The target is a gamma-glutamylcyclotransferase AIG2-like domain-containing protein from Actinomycetota, possibly represented by just one domain.

Target sequence: MTRLAVFAYGSLASMASAERTLERPVPNAGLARLTGWRRRWSQARDNLRSEKTFARADDGTVPPHCLGLNIERSADPGPNGVLIEIAEDELDRLGVREMRYDRIDVTAEIATEGRLEFDRVFTFTAKSRNHAETPPPGAVILASYTRAVEAAFEALGPGELDLFRETTDPRPVDVVEGVLVRDQIPVGNPRDW

Starting nanobody, numbered sequentially rather than by an antibody scheme: QVQLQESGGGSVQAGGSLRLSCVASGSGVRIITADWYRQAPGKQRELVAGIDDDGDTNYGDFVKGRFTISRDNAKNTVYLQMDSLKPEDTAVYYCAAIVEVRPGVLLLYWGHGTQVTVSS

Predicted starting complex, target first:
């Protein structure tokens, strides 16, 4: 039986969030590092034309883009994350949640403290149309997204939040409180970011 | 200030047609995206149709080709052409739009709604 995992490096590193997407309990299947990659704020979601729109809570204005986390090839130390064991038929459900990313095989690039127990490990890197080398004008980061990600890494154990912060590029734009004001979200996607 | 005003609602027999309009008022404003929603008594509000500034459209599953959303940028107006109307289409129809009110400043507005009644 082939054992498959996903390396979660952003909001999917929340076991509770993964459980909502997969509709089953999702145990932590091991801490890991992704060698040869770096974590950046380079996934750009079009906040005007996609399935959901957030307005700034403070003044009601609508940012044109919201940034999310991404990974990119690099010689740097590599981001931390968590392994989530998945069934082959669950890959499509994760694909709905990660609709702005391509799934890639990173099995050879996963570092764990012990022997890797999975035959294949996948992760997600932004599609070219959702990748922004530099932030688009007016882009923001939603505070709910940042809180969810940092809470996820804090829950992974001692030192994991510090390592997340150390292995993630600086935020290139303001972090703002948002309110969901237009909602066409597909089943399985988060509503808070 | 900017307002969205719906018009074109009313009563029609099943199989008939109506055309709804939504006009954005205000000096120097531009509609970026617009949606039509509907809400029948006791039901949740649901998406009918959406259109963006490139003219790309999307529709709720129940539409099944009967409705067409369009826009006239010179008039700051969005339309919903409703054909082959059914009694199940009876609802209050709302316009919602993201409007550029000044360069780089975007806000979301809702109209007050217009009643559509389809009788058998």
């Amino acid at each position: 039986m082939t054992r498959l995992a996903v390396f979660a490096y952003g909001s999917l590193a929340s076991m509770a969030s993964a459980e909502r997407t997969l509709e089953r309990p999702v145990p932590n299947a091991g801490l890991a590092r992704l060698t040869g990659w770096r974590r950046r704020w380079s996934q750009a979601r079009d906040n005007l034309r996609s399935e959901k729109t957030f307005a700034r809570a403070d003044d009601g204005t609508v940012p044109p883009h919201c940034l999310g986390l991404n990974i990119e090839r690099s010689a740097d130390p590599g981001p931390n994350g968590v392994l989530i064991e998945i069934a082959e038929d669950e890959l499509d459900r994760l694909g709905v949640r990660e609709m702005r990313y391509d799934r890639i095989d990173v099995t050879a690039e996963i570092a764990t403290e012990g022997r890797l127990e999975f035959d294949r490990v996948f992760t997600f890197t932004a599609k070219s149309r959702n990748h922004a080398e530099t932030p688009p004008p007016g882009a923001v980061i939603l505070a709910s997204y940042t809180r969810a990600v940092e809470a996820a890494f804090e829950a992974l154990g001692p030192g994991e939040l510090d390592l997340f912060r150390e292995t993630t590029d600086p935020r290139p734009v303001d972090v703002v409180e948002g309110v969901l004001v237009r909602d066409q979200i597909p089943v399985g996607n988060p509503r808070d970011w | 200030q900017v307002q969205l005003q719906e018009s074109g609602g009313g009563s029609v027999q099943a199989g008939g047609s109506l055309r709804l309009s939504c006009v954005a008022s205000g000096s120097g404003v531009r509609i970026i995206t617009a949606d039509w929603y509907r809400q029948a008594p006791g039901k949740q509000r649901e998406l009918v149709a959406g259109i963006d500034d490139d003219g790309d459209t999307n529709y709720g599953d129940f539409v099944k080709g009967r409705f067409t959303i369009s826009r006239d940028n010179a008039k700051n107006t969005v339309y919903l052409q409703m054909d082959s109307l059914k009694p199940e289409d009876t609802a209050v129809y709302y316009c919602a739009a993201i409007v550029e009110v000044r360069p780089g400043v975007l806000l979301l507005y809702w109209g007050h709604g217009t009643q559509v009644t389809v009788s058998s």

Nothing here is measured: every structure and every effect on binding is a computed prediction.

Round 1 applies I98F to the starting design, which serves as the first reference, and the change is predicted to disfavor binding strongly. I98, in the binder's CDR3, rests against target L48 and T53. The phenylalanine keeps those contacts and also reaches target V62 and R182, but the binder shifts. Binder D53 loses its salt bridge to target R49, binder N58 its hydrogen bond to target Q184, and binder L106 its packing against target V62. The ring probably needs more room than the site offers, and I98 stays.

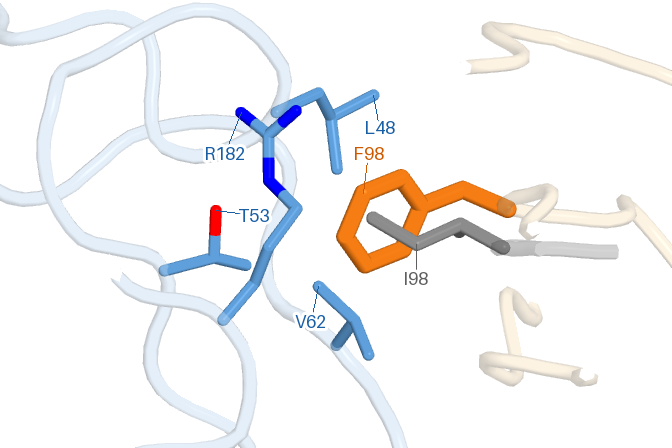
I98F beside target L48, T53, V62 and R182, with the old side chain in gray, the new one in orange and target residues in blue. The close-ups each come from a single predicted structure, whose polar contacts are dashed; some don't hold up in repeat predictions, and the text doesn't count them.

In round 2, L107F makes the modelled binder stickier toward the target. Both side chains at this CDR3 position lie against G60 and T61 in a target loop, and with phenylalanine, binder I32 also comes to rest on target L48. Glycine leaves the backbone exposed, so a flat ring may cover this surface better than a branched leucine does. The L107F design becomes the reference.

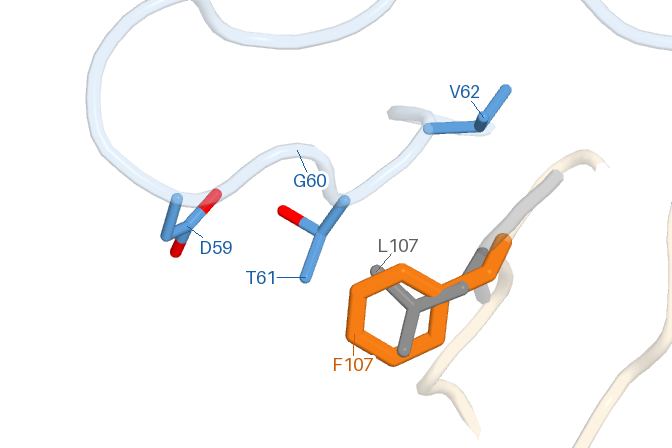
L107F beside target D59, G60, T61 and V62.

Round 3 brings T33E, D35P and N58M, and the binder is now expected to bind far less readily. In CDR1, D35 forms a salt bridge with target R182 and a hydrogen bond with target Q184, whereas proline only leans on R182. Position 33 trades contact with target R49 for a salt bridge to R182, and the methionine in CDR2 gives up N58's hydrogen bond to Q184. The new salt bridge apparently cannot make up for the losses, though no single change can be blamed. None is kept.

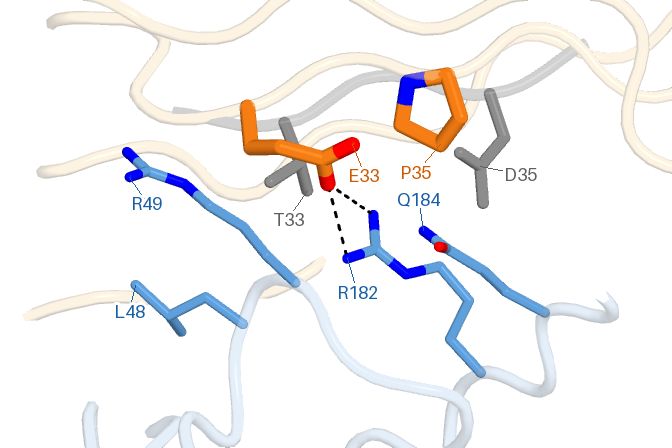
T33E and D35P beside target L48, R49, R182 and Q184.

Round 4 tests D52E, and the predicted grip on the target loosens. D52, in CDR2, lies against target R49, and the longer glutamate adds a salt bridge to it. However, binder I32, N58 and I98 lose their contacts with target L48, Q184 and T53, respectively. Forming the ion pair may pull the rest of the interface out of register. The reference is unchanged.

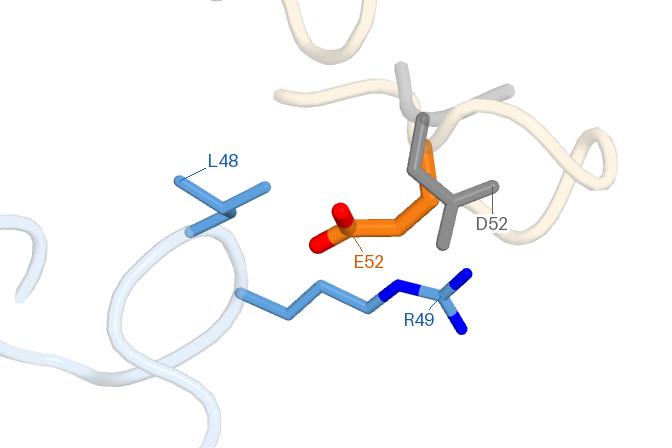
D52E beside target L48 and R49.

Round 5 combines D35K, N58L and F107P, and the forecast, in short, is much worse. No reliable bound arrangement emerges, so there are no new contacts to read. In principle, lysine would face the like charge of target R182, leucine cannot hydrogen-bond to target Q184, and proline removes the ring from target G60 and T61. Any of these could contribute, and all are dropped.

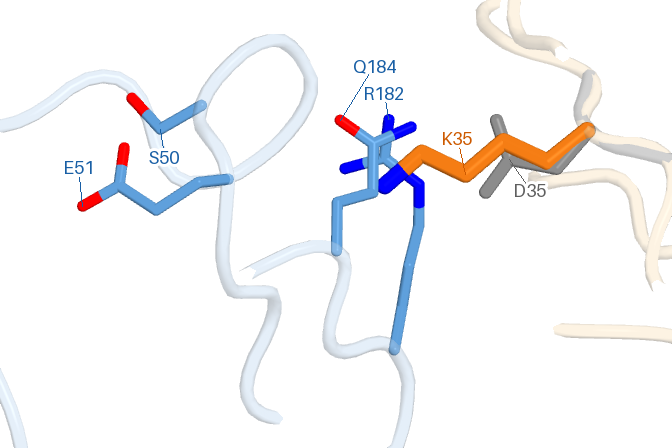
D35K, with the variant laid onto the reference's pose, near target S50, E51, R182 and Q184.

Round 6 returns to I98F, now alongside F107, and the binder is predicted to bind much less tightly. The ring again extends beyond target L48 and T53 to V62 and R182. Binder N58 finds a hydrogen bond to target R49, but binder D35 and framework residue L47 both let go of target Q184, and binder I32 leaves target L48. A similar result on two backgrounds supports the idea that this position has little spare room. I98 is retained.

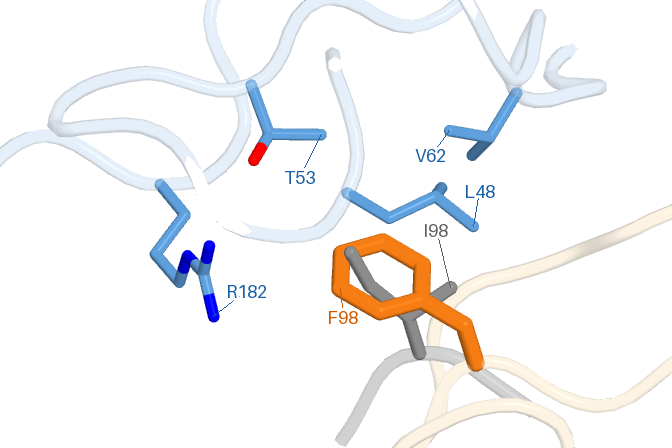
I98F beside target L48, T53, V62 and R182.

Applied to the reference in round 7, D53Y, I98W and F107T are predicted to disfavor binding heavily. The model cannot place the binder with confidence. Tyrosine removes the CDR2 charge that pairs with target R49, tryptophan is bulkier still than the phenylalanine tried at 98, and threonine offers target G60 and T61 little surface. Their effects cannot be separated, and the set is discarded.

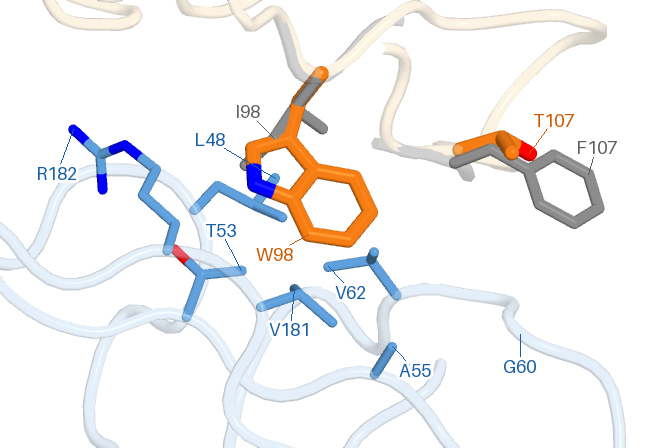
I98W and F107T, with the variant laid onto the reference's pose, near target L48, T53, A55, G60, V62, V181 and R182.

In round 8, I32Y, G50V and I98V leave the modelled binder about as sticky as before. In CDR1, the tyrosine keeps I32's contact with target L48 and adds a hydrogen bond to target R49. CDR2 position 50 only grazes target Q184 either way, while V98 loses target T53 and just brushes L48 and R182. Elsewhere, binder L108 reaches T53 and binder W110 hydrogen-bonds to the backbone of target V181, but binder N58 releases Q184. Gains and losses seem to cancel, and the reference stands.

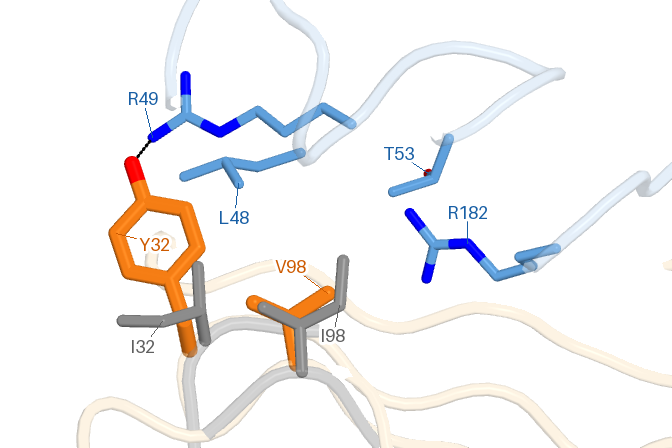
I98V and I32Y beside target L48, R49, T53 and R182.

With I32D in round 9, the binder is expected to bind less readily. Isoleucine sits against target L48, while aspartate hardly reaches it and forms no salt bridge with neighboring R49. Binder N58 and I98 also lose target Q184 and T53. A short, charged side chain is probably a poor partner for the leucine, so I32 stays.

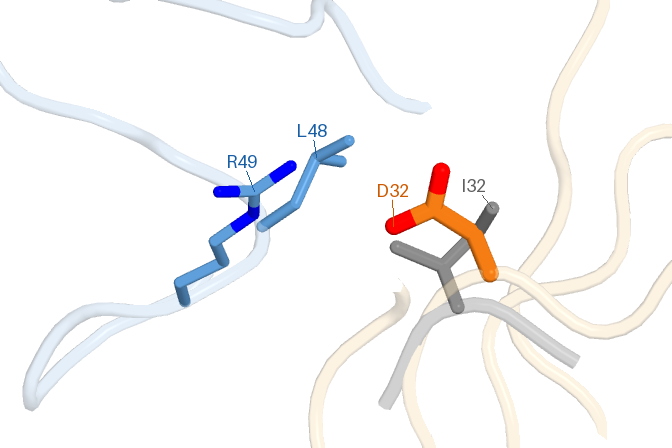
I32D beside target L48 and R49.

Round 10 tests D35I, F107P and L108N, and the predicted grip loosens sharply. No dependable pose results. The changes take away the carboxylate serving target R182 and Q184, the ring over target G60 and T61, and the CDR3 leucine against target V181 and R182. Their individual costs are unknown, and none is carried forward.

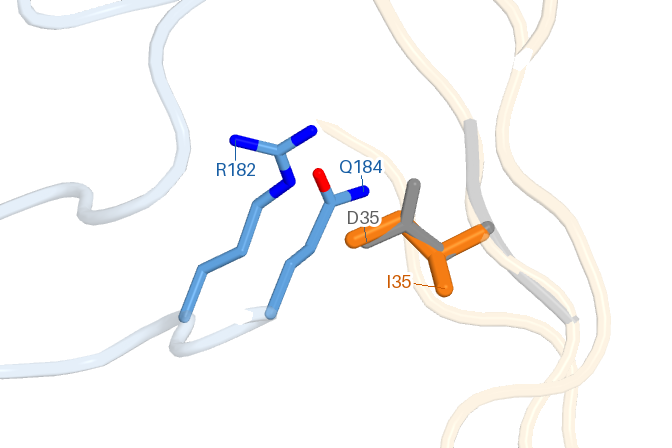
D35I, with the variant laid onto the reference's pose, near target R182 and Q184.

Round 11 tries D35L alone, and the prediction, in a word, is worse. Leucine touches target R182 but can supply neither the salt bridge to it nor the hydrogen bond to target Q184. Binder D52 gains a salt bridge to target R49, while binder I32, N58 and I98 each lose a contact. This isolated change suggests that aspartate's charge and hydrogen bonding matter beyond simply filling space. D35 remains.

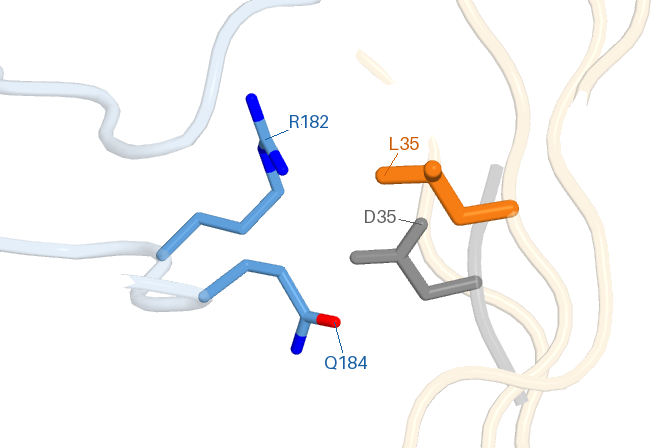
D35L beside target R182 and Q184.

Following F107D in round 12, the binder is predicted to bind far less tightly. With the ring over target G60 and T61 replaced, no convincing complex forms. Aspartate offers little nonpolar surface and may also be repelled by nearby target D59. F107 is kept.

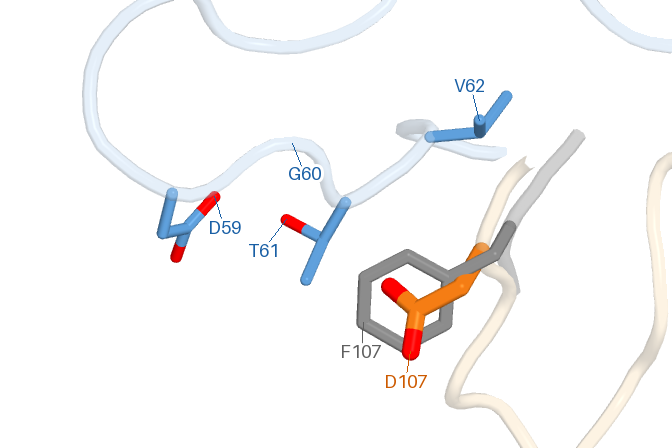
F107D beside target D59, G60, T61 and V62.

Applied to the reference in round 13, I98K is predicted to disfavor binding strongly. The binder again has no well-defined position on the target. Lysine would bring a long, charged side chain into the snug space by target L48 and T53, close to the positive R182, which plausibly explains the result. The change is dropped.

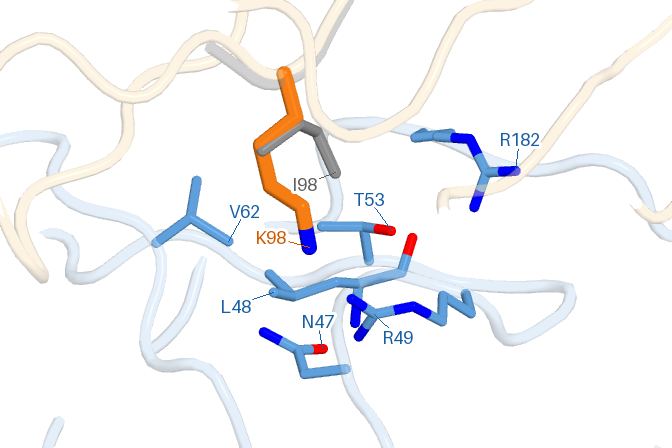
I98K, with the variant laid onto the reference's pose, near target N47, L48, R49, T53, V62 and R182.

In round 14, T33I, L106G and F107W render the modelled binder much less sticky. Its placement is too uncertain to yield contacts. In the reference, T33 touches target R49, and L106 in CDR3 rests on target L48 and V62 while forming a backbone hydrogen bond with V62. Glycine removes that side chain and may make the loop floppier, but the other changes could matter too, so this says little about tryptophan at 107 by itself. The reference holds.

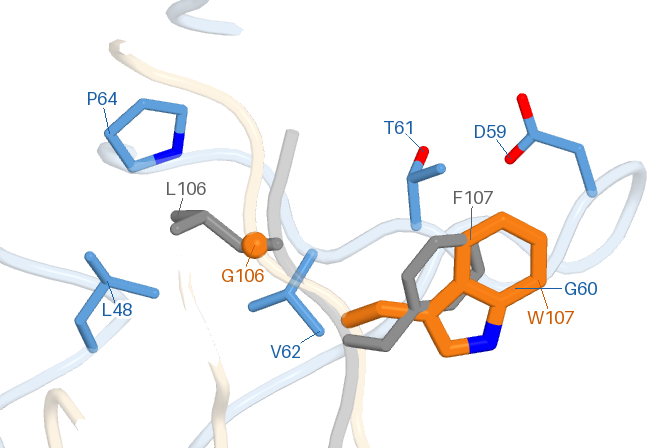
F107W and L106G beside target L48, D59, G60, T61, V62 and P64.

With L108Y in round 15, the binder is expected to bind more readily. Tyrosine lies against the same target strand residues as leucine, V181 and R182, and binder T33 gains a hydrogen bond to the backbone of target L48. An aromatic ring may cover the valine and the long arginine side chain more fully. This design becomes the reference.

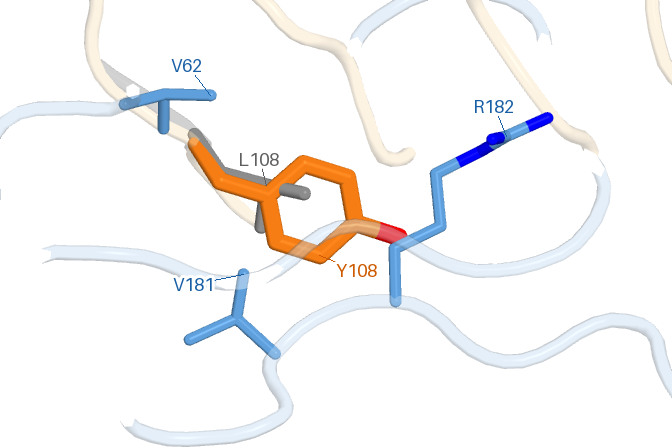
L108Y beside target V62, V181 and R182.

Round 16 tests D35S, D52H and N58K, and the predicted grip loosens greatly. Serine loses the salt bridge to target R182, and both it and the lysine only skim target Q184, where their predecessors made hydrogen bonds. Histidine still lies against target R49. Binder D54 gains a salt bridge to R49, but binder I32 and T33 release target L48. The lost polar contacts are a likely cause, though the changes are not separated. None is kept.

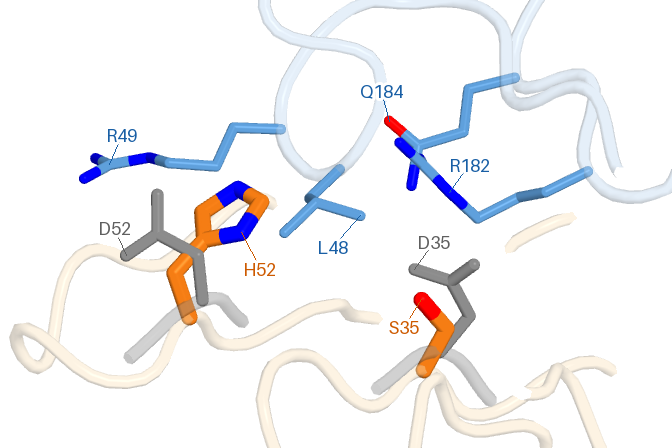
D35S and D52H beside target L48, R49, R182 and Q184.

Round 17 combines D52N, L106Y and Y108F, and the one-word forecast is better. Y106 preserves the contact with target L48 and the backbone hydrogen bond to target V62, and it also reaches target P64, a natural partner for an aromatic ring. F108 still covers target V181 and R182, and N52 still rests on target R49. Binder I32 now touches R49 as well, although binder R30 brings a like charge near it. The P64 contact may help, but the credit belongs to the set, which becomes the reference.

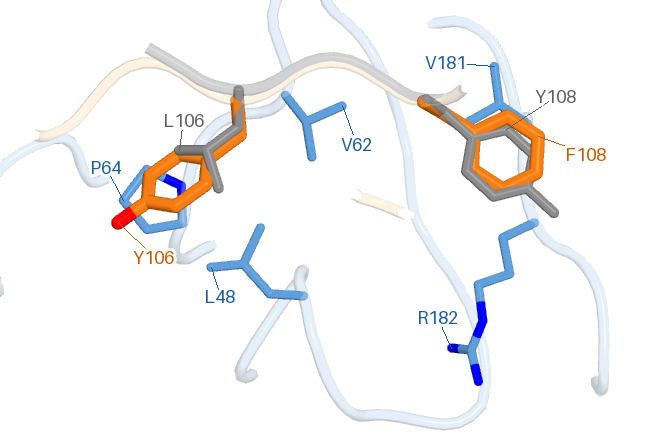
L106Y and Y108F beside target L48, V62, P64, V181 and R182.

Following T33F, D35W and N52Y in round 18, the binder is predicted to bind less tightly. F33 lies on target L48 and R49 but lacks threonine's hydrogen bond to the L48 backbone. W35 touches target R182 without the salt bridge or the hydrogen bond to target Q184, and Y52 stays against R49. Binder D54 and D56 gain salt bridges to R49, while binder I32 loses both L48 and R49. Added bulk seems a poor substitute for the well-placed polar groups, and the set is dropped.

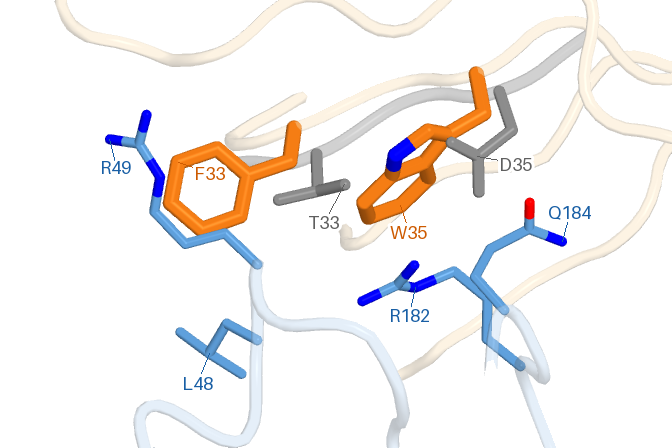
T33F and D35W beside target L48, R49, R182 and Q184.

The best design overall is that of round 17, which differs from the start by D52N, L106Y, L107F and L108F. It is predicted to bind far better than the starting nanobody, with a confidently modelled interface.

Final sequence: QVQLQESGGGSVQAGGSLRLSCVASGSGVRIITADWYRQAPGKQRELVAGINDDGDTNYGDFVKGRFTISRDNAKNTVYLQMDSLKPEDTAVYYCAAIVEVRPGVYFFYWGHGTQVTVSS

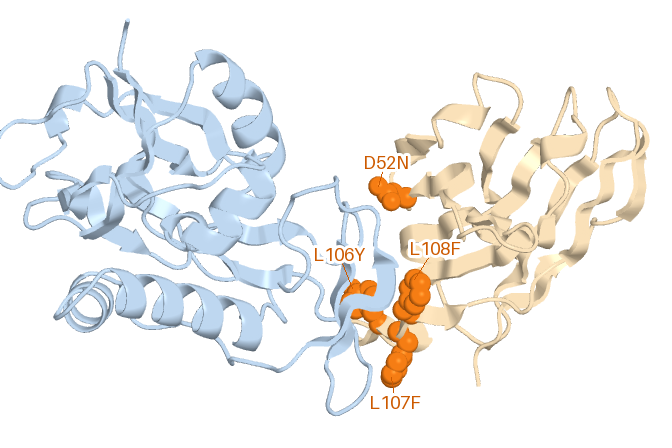
The whole final complex, with the target in pale blue, the binder in pale orange and side chains that differ from the start as orange spheres.

Against this target, the predictions favor a run of aromatic residues in CDR3. Binder 107 suits phenylalanine over target G60 and T61, and 108 takes tyrosine or phenylalanine against target V181 and R182. Tyrosine at 106, tested only in combination, spans target L48 and P64 while keeping the backbone hydrogen bond to V62. Binder 98 favors a compact aliphatic side chain by target L48 and T53, and 32 needs enough nonpolar surface to reach L48.

Among polar contacts, the predictions favor aspartate at binder 35, facing target R182 and Q184, since every design that replaces it fares worse. The best design also retains binder D53 paired with target R49, binder T33 bonded to the L48 backbone, and binder Y37 and N58 bonded to Q184, though none is tested alone. They argue against phenylalanine or lysine at 98, aspartate at 32 or 107, and extra salt bridges to R49 that come at the expense of contacts elsewhere.